The target is a thioesterase family protein from Bradyrhizobium.

Target sequence: MLSAQATFCAPQPGPRHAVSFAPPEDPKSLPDLTMIPDALMAQLRPLGPYSPQIKPSMDFRIPEIEHQLSAATAGPCLRFWIRCRQPLAAGSRAQAAVFAYLSDWWLNFSSVGGHLRDLQSRTPLYLSSLNHCIWFHRAFSPDAWMHVATESPSSNGGRGLSVAHVHDRDGTMLATSIQETLMVHPDARA

Starting binder sequence: MAAVFISDDGNLVILDVTEEELKDPDALIAAAGLEKGKTYFVTVLDLDGPHADPPNIRTYDITVT

Here is the predicted structure of the unmutated complex.
């Protein structure tokens, strides 16, 4: 179960800007979760919840998969492409609901990825989403490809923060998500 | 499959659900921890198949009384 907050506003006229991103690849040419080598998946074991899950109606692709997911090279960031394969009927709330579901997908990896090397010899972390916030910058359908660029500005005190910027294939900014994640070494004092 | 609950004030809850739970609104309200006196827009997502009967995406409202 994930509890989250979002803000929905009717459009009004005003000055405009956005962080631009011109994605260099075609997401259909990138590996999906079935194409992650077993040796690389084994390095993710300390993170528990990142085992492969294939959902036929979700398309999830990771550029530069060896660099982004290897214990030797992973940092406090992850970028990927995602979409819902099923066409969505018009209606901002249904589209927003589907995006809200997808927005949790691999978001908190950026909070833990930079620690992956140090975690290889340790008991897996306990990871749990604590807070999740979504800002919708415009109406969009999550059945089109979305590039998600995530980074973590801080992890400390058993909590990490992950920030995601979401763009379409044309580089238009669609949404921002922020999640606080509980990320603790298990304490067996109990 | 998943259910996404959106209140008018922007609270979201995301929960894995079964068809059986969807047929029992009181069980669904309890499982999702929905607040008394609020109305939620419910979106049910069946992402496990490219084609489903019933439809893959279902929407309706729940008011918690």
């Amino acid at each position: 179960m994930l509890s989250a907050q979002a803000t929905f506003c009717a459009p009004q006229p005003g000055p405009r800007h956005a962080v631009s991103f011109a994605p260099p690849e075609d997401p259909k040419s990138l590996p999906d979760l079935t194409m992650i080598p077993d040796a690389l998946m084994a390095q993710l074991r300390p993170l528990g919840p990142y085992s492969p899950q294939i959902k036929p109606s979700m398309d999830f692709r990771i550029p530069e998969i060896e660099h982004q997911l290897s214990a030797a090279t992973a940092g406090p960031c992850l970028r990927f492409w995602i979409r819902c394969r099923q066409p969505l009927a018009a209606g901002s709330r249904a589209q927003a609901a589907v995006f809200a579901y997808l927005s949790d997908w691999w978001l908190n990896f950026s909070s833990v990825g930079g620690h992956l090397r140090d975690l290889q010899s340790r008991t897996p972390l306990y990871l749990s989403s604590l807070n999740h916030c979504i800002w919708f910058h415009r109406a969009f359908s999550p059945d089109a490809w979305m590039h998600v660029a995530t980074e973590s500005p801080s992890s400390n005190g058993g909590r990490g923060l992950s920030v995601a910027h979401v763009h379409d294939r044309d580089g238009t900014m669609l949404a921002t998500s922020i999640q606080e994640t509980l990320m603790v070494h298990p304490d067996a004092r109990a | 499959m998943a259910a996404v609950f959106i209140s008018d004030d922007g609270n979201l809850v995301i929960l894995d659900v079964t068809e059986e739970e969807l047929k029992d609104p009181d069980a669904l309200i309890a499982a999702a921890g929905l607040e008394k006196g609020k109305t939620y827009f419910v979106t049910v997502l069946d992402l496990d198949g490219p084609h489903a009967d019933p439809p893959n995406i279902r929407t309706y409202d729940i008011t918690v009384t």

Every structure and every change in binding described here is a computed prediction, not a measurement.

## Trial 1

Q: What happens if we mutate the binder's valine 4 to tryptophan and leucine 12 to isoleucine, in its first and second strands?

A: The result is a large predicted loss, with no reliable bound structure. Val4 had rested against the target's helical Ala97, where tryptophan may be too bulky. Leu12 had paired with the target's N-terminal strand.

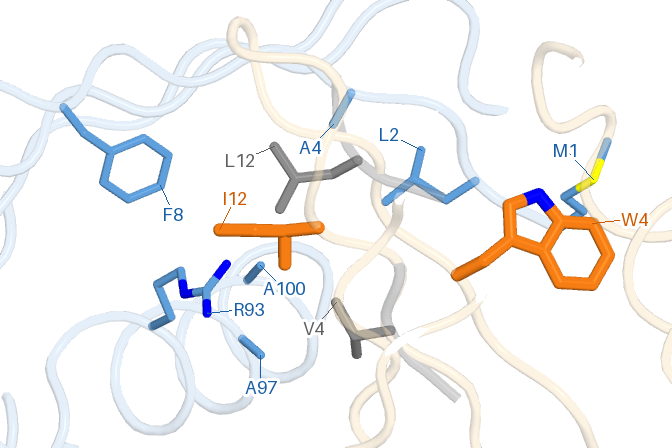
Tryptophan 4 and isoleucine 12, overlaid on the earlier pose near the target's Ala4 and Ala97, with old side chains gray, new ones orange and target residues blue. Throughout, dashed lines are the polar contacts of just the one model drawn; some don't hold up in repeat predictions, and the text doesn't count them.

## Trial 2

Q: What about alanine 31 to valine in a helix, with phenylalanine 41 to tyrosine and leucine 45 to glutamate in the third strand?

A: These are predicted to be strongly deleterious, and the binder finds no dependable placement. Leu45 had covered the target's Val98 and Tyr101, so glutamate may be burying a charge on a hydrophobic patch.

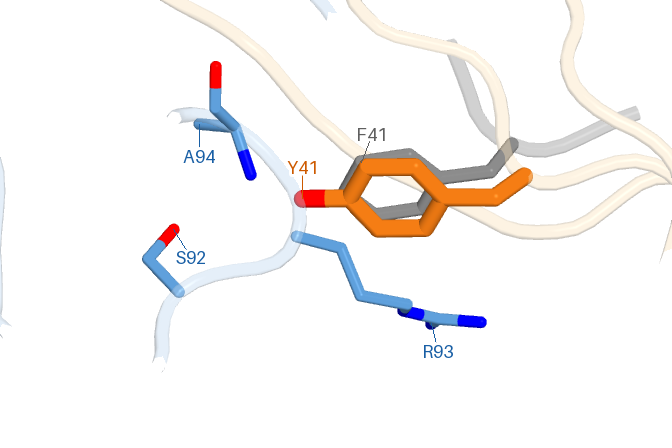
Phenylalanine 41 to tyrosine, beside the target's Arg93 and Ala94.

## Trial 3

Q: Suppose we pair alanine 2 to lysine, in the first strand, with leucine 12 to isoleucine?

A: This brings a predicted gain and becomes the running best. Lys2 lies against the target's Tyr101, as alanine did. Ile12 keeps the backbone hydrogen bond to the target's Ala4 and trades side-chain contact with Gln5 for Ala100. Its branched shape suits a strand and may help bridge the target's strand and helix. Its presence here also points to tryptophan as the problem in trial 1.

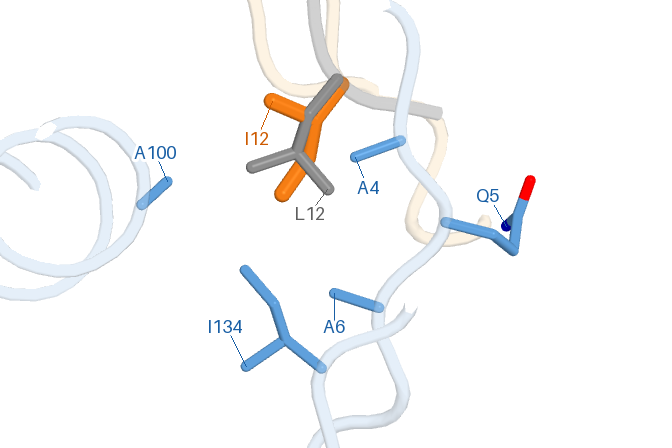
Leucine 12 to isoleucine, among the target's Ala4, Ala6 and Ala100.

## Trial 4

Q: How do leucine 47 to phenylalanine and proline 55 to leucine, both in loops, fare with aspartate 61 to phenylalanine in the fourth strand?

A: They give a large predicted loss and no trustworthy complex. Leu47 and Pro55 had touched the target's Ser57, and Asp61 had formed a salt bridge with its Arg93. Phenylalanine cannot replace that charge, but the culprit is unclear.

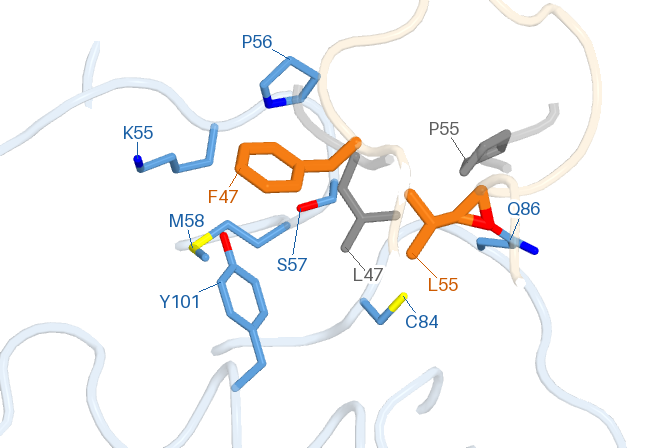
Leucine 47 to phenylalanine and proline 55 to leucine, near the target's Ser57, Gln86 and Tyr101.

## Trial 5

Q: What follows from three strand mutations: isoleucine 6 to leucine, leucine 15 to phenylalanine and phenylalanine 41 to tyrosine?

A: A predicted loss follows. Leu6 still meets the target's Phe8 but leaves Ala96 and Ala97, while Tyr41 keeps Arg93 but leaves Ala94. Phe15 stays on the target's Met1. Thinner coverage of the helix may contribute.

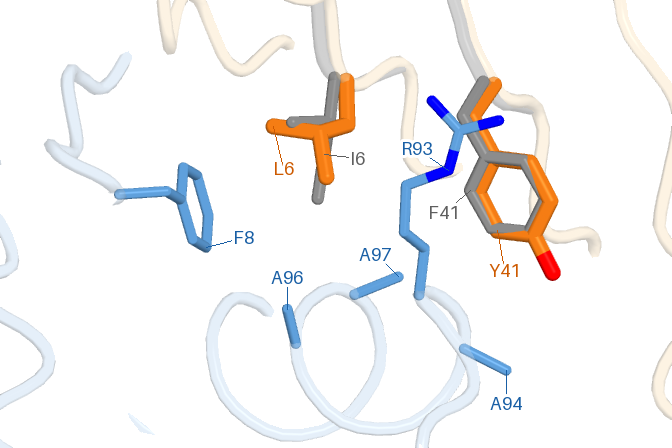
Isoleucine 6 to leucine and phenylalanine 41 to tyrosine, by the target's Phe8, Arg93 and Ala97.

## Trial 6

Q: And asparagine 11 to serine, alanine 32 to asparagine and proline 50 to tryptophan, all at the interface's margins?

A: The set is predicted to be deleterious. Trp50 reaches the target's Ser57 and Cys84, where proline had no lasting contact, but the binder's Asp48 leaves the target's Lys55. Positions 11 and 32 remain peripheral. Removing proline may unsettle the loop.

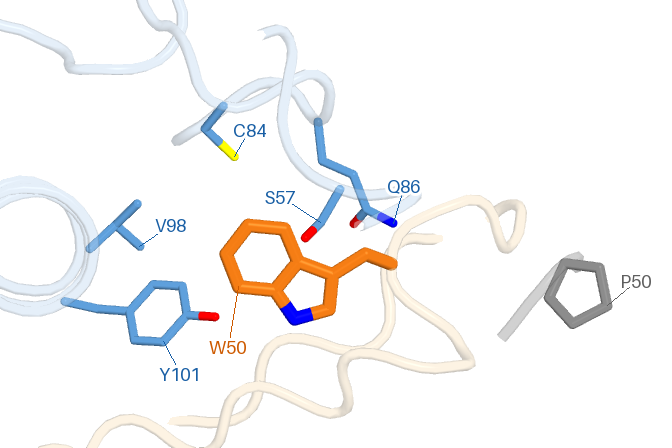
Proline 50 to tryptophan, near the target's Ser57 and Cys84, with the old binder overlaid on the new pose.

## Trial 7

Q: What do we get from alanine 32 to phenylalanine, glycine 49 to leucine in a loop, and aspartate 61 to lysine?

A: We get a predicted loss. Leu49 adds a backbone hydrogen bond to the target's Ser57, and Phe32 finds no regular partner. Lys61 gives up the salt bridge to the target's Arg93, plausibly a cost, since both are now positive.

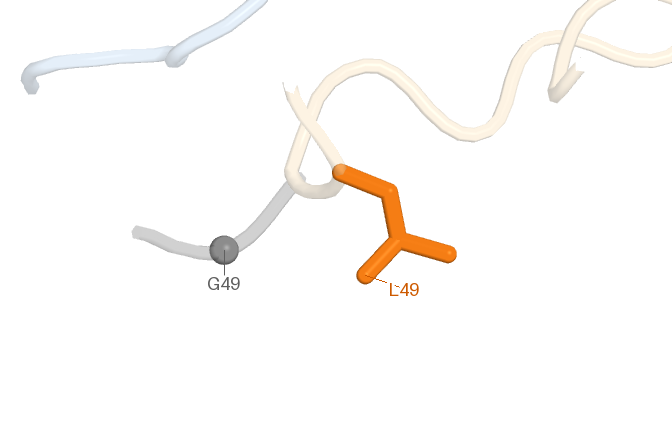
Glycine 49 to leucine, with the old binder overlaid on the new pose and no target residue near enough to draw.

## Trial 8

Q: What if glycine 10 goes to glutamine, at the start of the second strand, with leucine 15 to tyrosine and proline 55 to phenylalanine?

A: The predicted loss is large. Gln10 lies along the target's Ala6, Thr7 and Phe8, but the binder's backbone at positions 9 and 10 stops hydrogen bonding to Gln5. Tyr15 leaves the target's Met1, and Phe55 leaves Ser57 and Gln86. Glycine may permit a turn that glutamine strains.

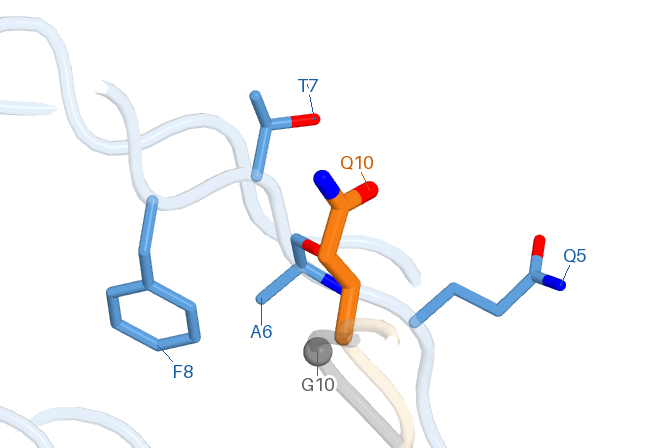
Glycine 10 to glutamine, alongside the target's Gln5 through Phe8.

## Trial 9

Q: How does the third strand take phenylalanine 41 to arginine and leucine 45 to threonine?

A: The pair is predicted to be strongly deleterious. Arg41 puts a positive charge beside the target's Arg93, whose salt bridge to the binder's Asp61 disappears. The shorter Thr45 no longer reaches the target's Tyr101. Repulsion and lost hydrophobic contact could both matter.

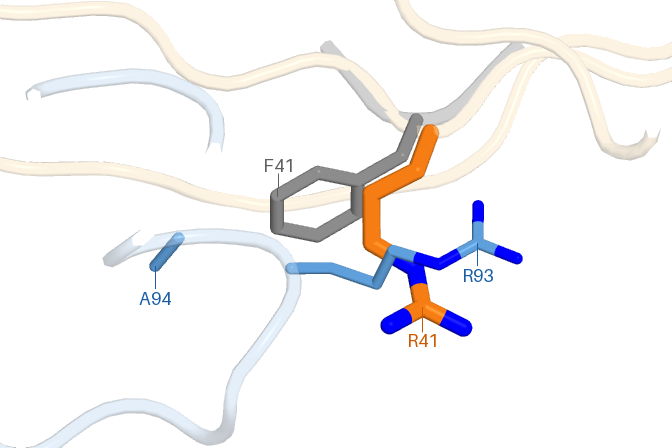
Phenylalanine 41 to arginine, next to the target's Arg93 and Ala94.

## Trial 10

Q: What comes of asparagine 11 to methionine, isoleucine 12 to methionine and, in a loop, aspartate 48 to leucine?

A: The outcome is a large predicted loss. Met11 settles against the target's Gln5, but the binder's backbone hydrogen bonds to that residue vanish. Met12 exchanges the target's Ala100 for Ile134, and Leu48 abandons Lys55, a natural partner for aspartate. The added hydrophobic groups apparently cannot compensate.

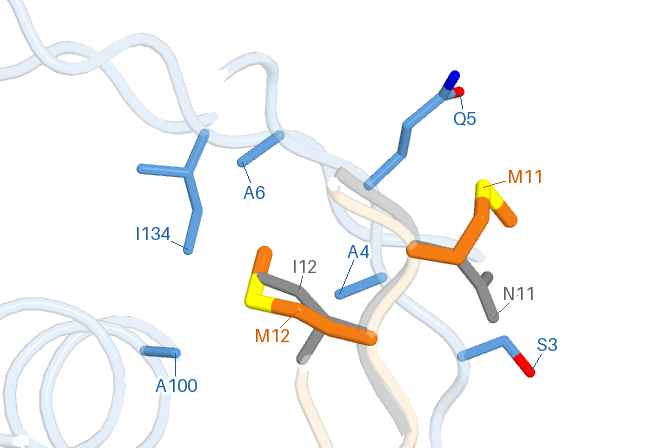
Asparagine 11 and isoleucine 12 to methionine, by the target's Gln5, Ala100 and Ile134.

## Trial 11

Q: Where do asparagine 56 to proline, in a loop, and aspartate 61 to tryptophan take us?

A: They lead to a predicted loss. Pro56 drops a faint contact with the target's Gln86. Trp61 leans on the target's Arg93, which now forms a salt bridge with the binder's Asp8 instead. That arrangement may be a poorer substitute, or proline may distort the loop.

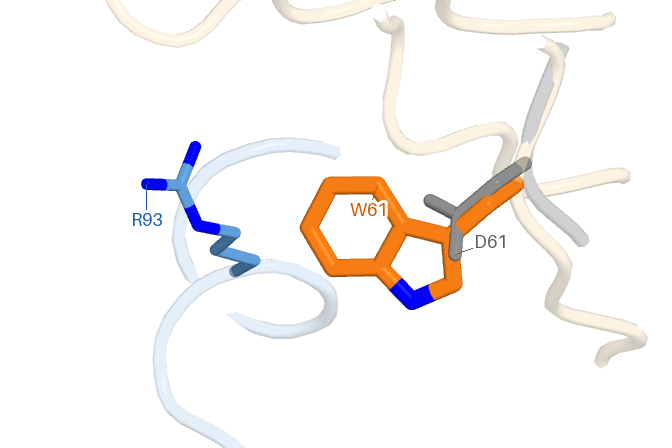
Aspartate 61 to tryptophan, beside the target's Arg93.

## Trial 12

Q: What about isoleucine 12 to tryptophan, alanine 31 to valine and phenylalanine 41 to methionine?

A: This combination is predicted to be strongly deleterious. Trp12 keeps isoleucine's partners, yet the binder's nearby backbone hydrogen bonds to the target's Gln5 are lost, suggesting that the large ring disturbs the strand's seating. Met41 leaves the target's Ala94, while Val31 only grazes Met1, as alanine did.

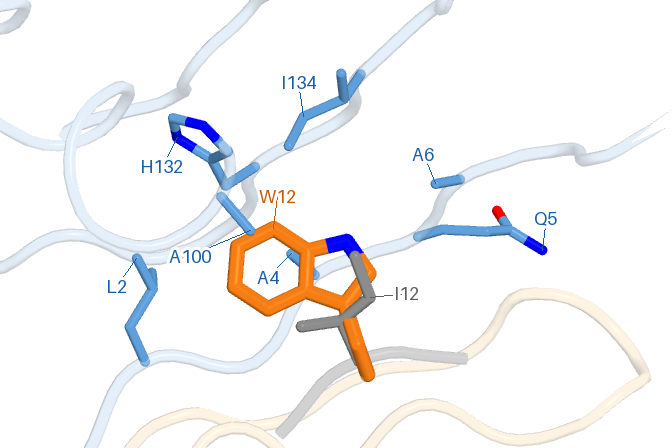
Isoleucine 12 to tryptophan, among the target's Ala4, Ala6 and Ala100.

## Trial 13

Q: Suppose we combine isoleucine 6 to leucine with two loop mutations, aspartate 9 to asparagine and leucine 47 to alanine?

A: This is predicted to be neutral, and the running best stays. Leu6 again leaves the target's helix, Ala47 leaves Ser57, and Asn9 loses the backbone bond to Gln5. New links may offset this, from the binder's Asp8 to the target's Arg93 and from Asn11 to Gln5. Leu6 alone may therefore not explain trial 5.

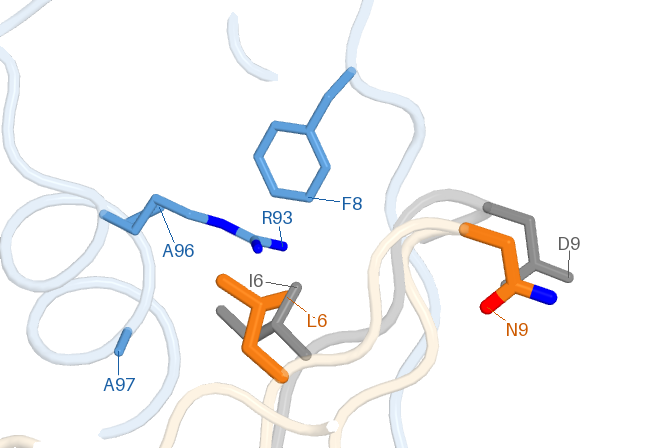
Isoleucine 6 to leucine and aspartate 9 to asparagine, near the target's Phe8, Arg93 and Ala97.

## Trial 14

Q: How do isoleucine 14 to valine, in the second strand, phenylalanine 41 to lysine and aspartate 61 to glutamate fare?

A: Together they produce a predicted loss. Val14 still pairs with the target's Leu2 but falls short of Ala100. Lys41 loses the target's Ala94 and lies against the positive Arg93. Glu61 keeps its charge but not the salt bridge, so side-chain length or the new lysine may interfere.

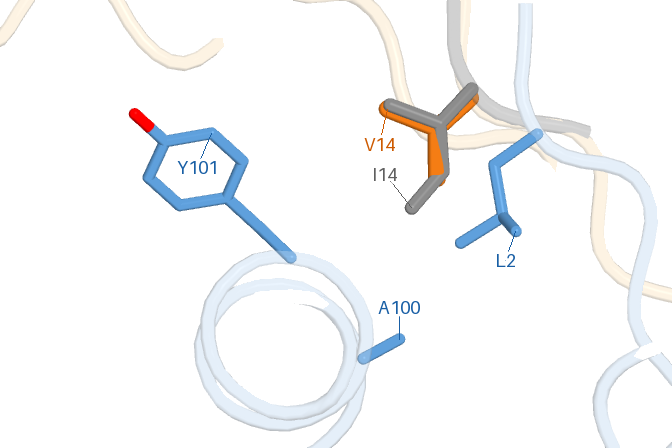
Isoleucine 14 to valine, by the target's Leu2, Ala100 and Tyr101.

## Trial 15

Q: What happens with lysine 2 back to alanine and leucine 47 to phenylalanine?

A: The pair is predicted to be beneficial and becomes the running best. Ala2 still touches the target's Tyr101. Phe47 extends beyond the target's Ser57 to Cys84, Tyr101 and Leu102, while the binder's Ile14 and Leu45 regain Tyr101 and Val98, respectively. The ring plausibly fills a hydrophobic recess, which suggests that the other mutations caused the loss in trial 4.

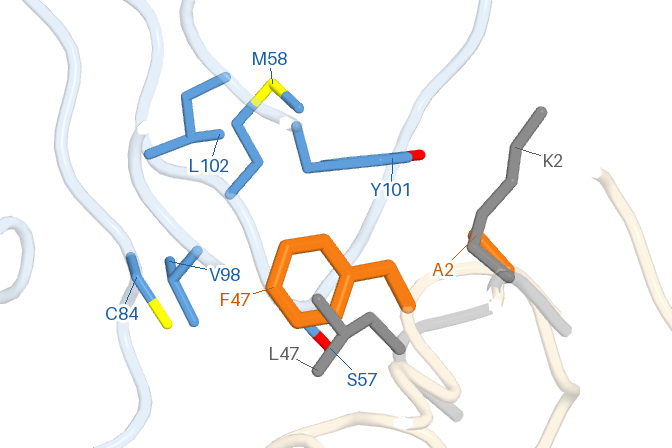
Lysine 2 to alanine and leucine 47 to phenylalanine, with the target's Ser57, Cys84, Tyr101 and Leu102.

## Trial 16

Q: Next, what of phenylalanine 41 to leucine, leucine 45 to glutamine and phenylalanine 47 to methionine?

A: We see a large predicted loss, and the binding pose becomes uncertain. The original side chains had covered the target's helix from Arg93 to Leu102. Glutamine is now the third polar replacement for Leu45 to accompany a large loss, suggesting that this position needs a hydrophobic group.

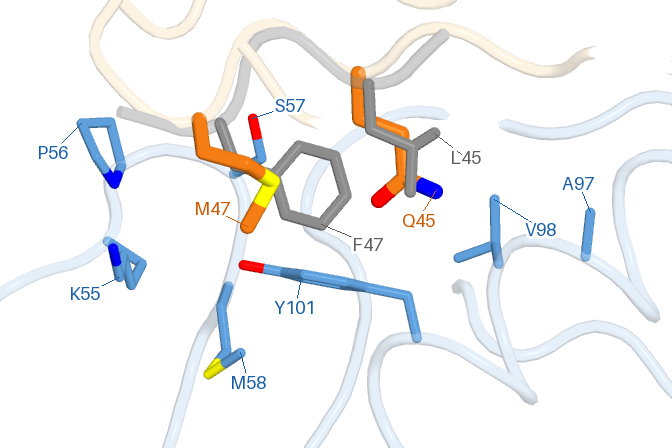
Leucine 45 to glutamine and phenylalanine 47 to methionine, near the target's Ser57, Val98 and Tyr101.

## Trial 17

Q: What do isoleucine 6 to methionine, asparagine 11 to glutamine and threonine 43 to alanine do across the binder's sheet?

A: They yield a predicted gain, and all three enter the running best. Met6 retains the target's Phe8, Ala96 and Ala97, and Gln11 stays marginal. Ala43 eases away from Ala97, which the binder's Phe41 now reaches. A smaller residue at 43 may let the sheet settle onto the helix, though no mutation is tested alone.

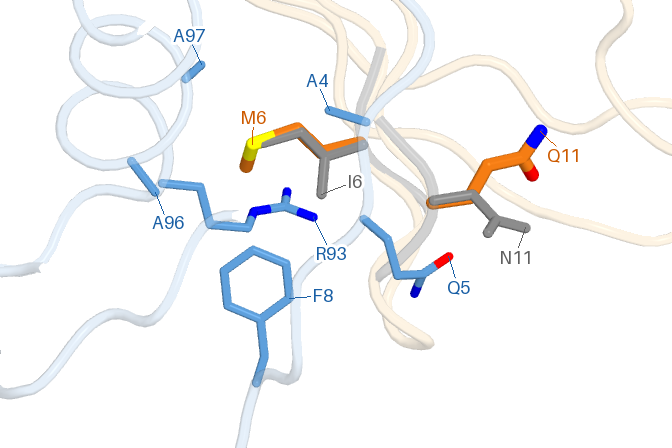
Isoleucine 6 to methionine and asparagine 11 to glutamine, by the target's Gln5, Phe8 and Ala97.

## Trial 18

Q: And isoleucine 12 to tyrosine, phenylalanine 47 to methionine and, in the fourth strand, isoleucine 57 to threonine?

A: These are predicted to be strongly deleterious. Tyr12 adds the target's Ala6 and Phe8, but the binder's Phe41 slips off Ala97. Met47 loses the target's Cys84 and picks up Lys55, while Thr57 hydrogen bonds to Gln86 where isoleucine had packed. The contacts hardly explain so large a loss, though crowding at position 12 is plausible.

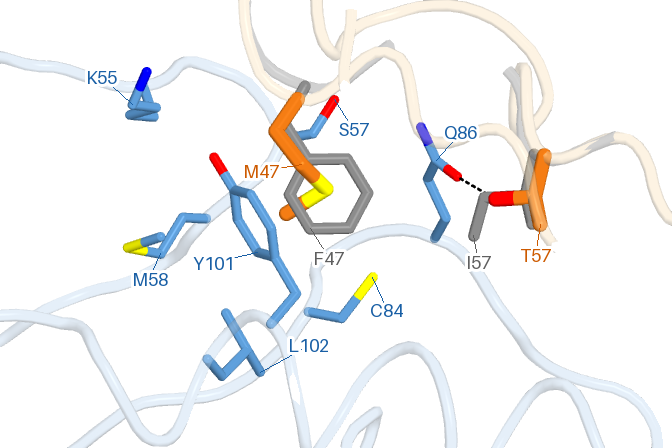
Phenylalanine 47 to methionine and isoleucine 57 to threonine, near the target's Ser57, Cys84 and Gln86.

## What the target wants

The best design overall comes from trial 17. It carries Met6, Gln11, Ile12, Ala43 and Phe47, with a confidently modelled interface and a large predicted gain over the start.

Final binder sequence: MAAVFMSDDGQIVILDVTEEELKDPDALIAAAGLEKGKTYFVAVLDFDGPHADPPNIRTYDITVT

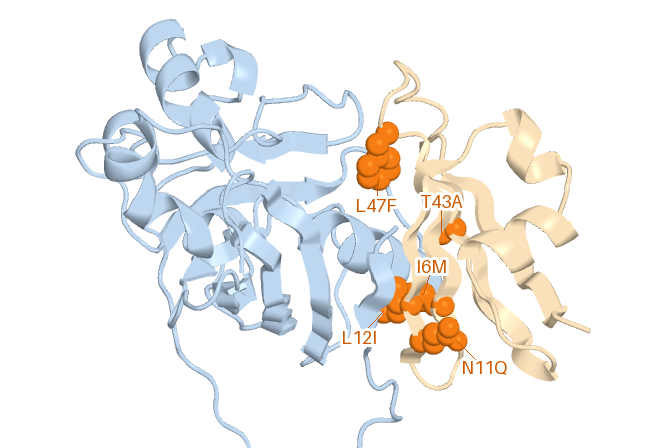
The final complex, with the target pale blue, the binder pale orange and side chains that differ from the start as orange spheres.

The predictions favor a binder strand that pairs with the target's N-terminal strand, joining the backbones of Gly10, Ile12 and Ile14 to the target's Ala6, Ala4 and Leu2. Isoleucine at 12 and 14 also reaches the target's Ala100.

Against the target's alanine-rich helix, they favor closely fitted hydrophobic groups: Val4, Met6 and Phe41 around Ala97, a small residue at 43, and Leu45 over Val98 and Tyr101. The binder's Phe47 extends this patch to the target's Met58 and Cys84. At the edges, the binder's Asp48 and Asp61 complement the target's Lys55 and Arg93.

The predictions disfavor polar groups at binder position 45, positive charge near the target's Arg93, larger side chains at 4, 10 and 12, and replacing Phe41, Pro55 or Asp61. Since every trial combines mutations, these preferences remain inferences.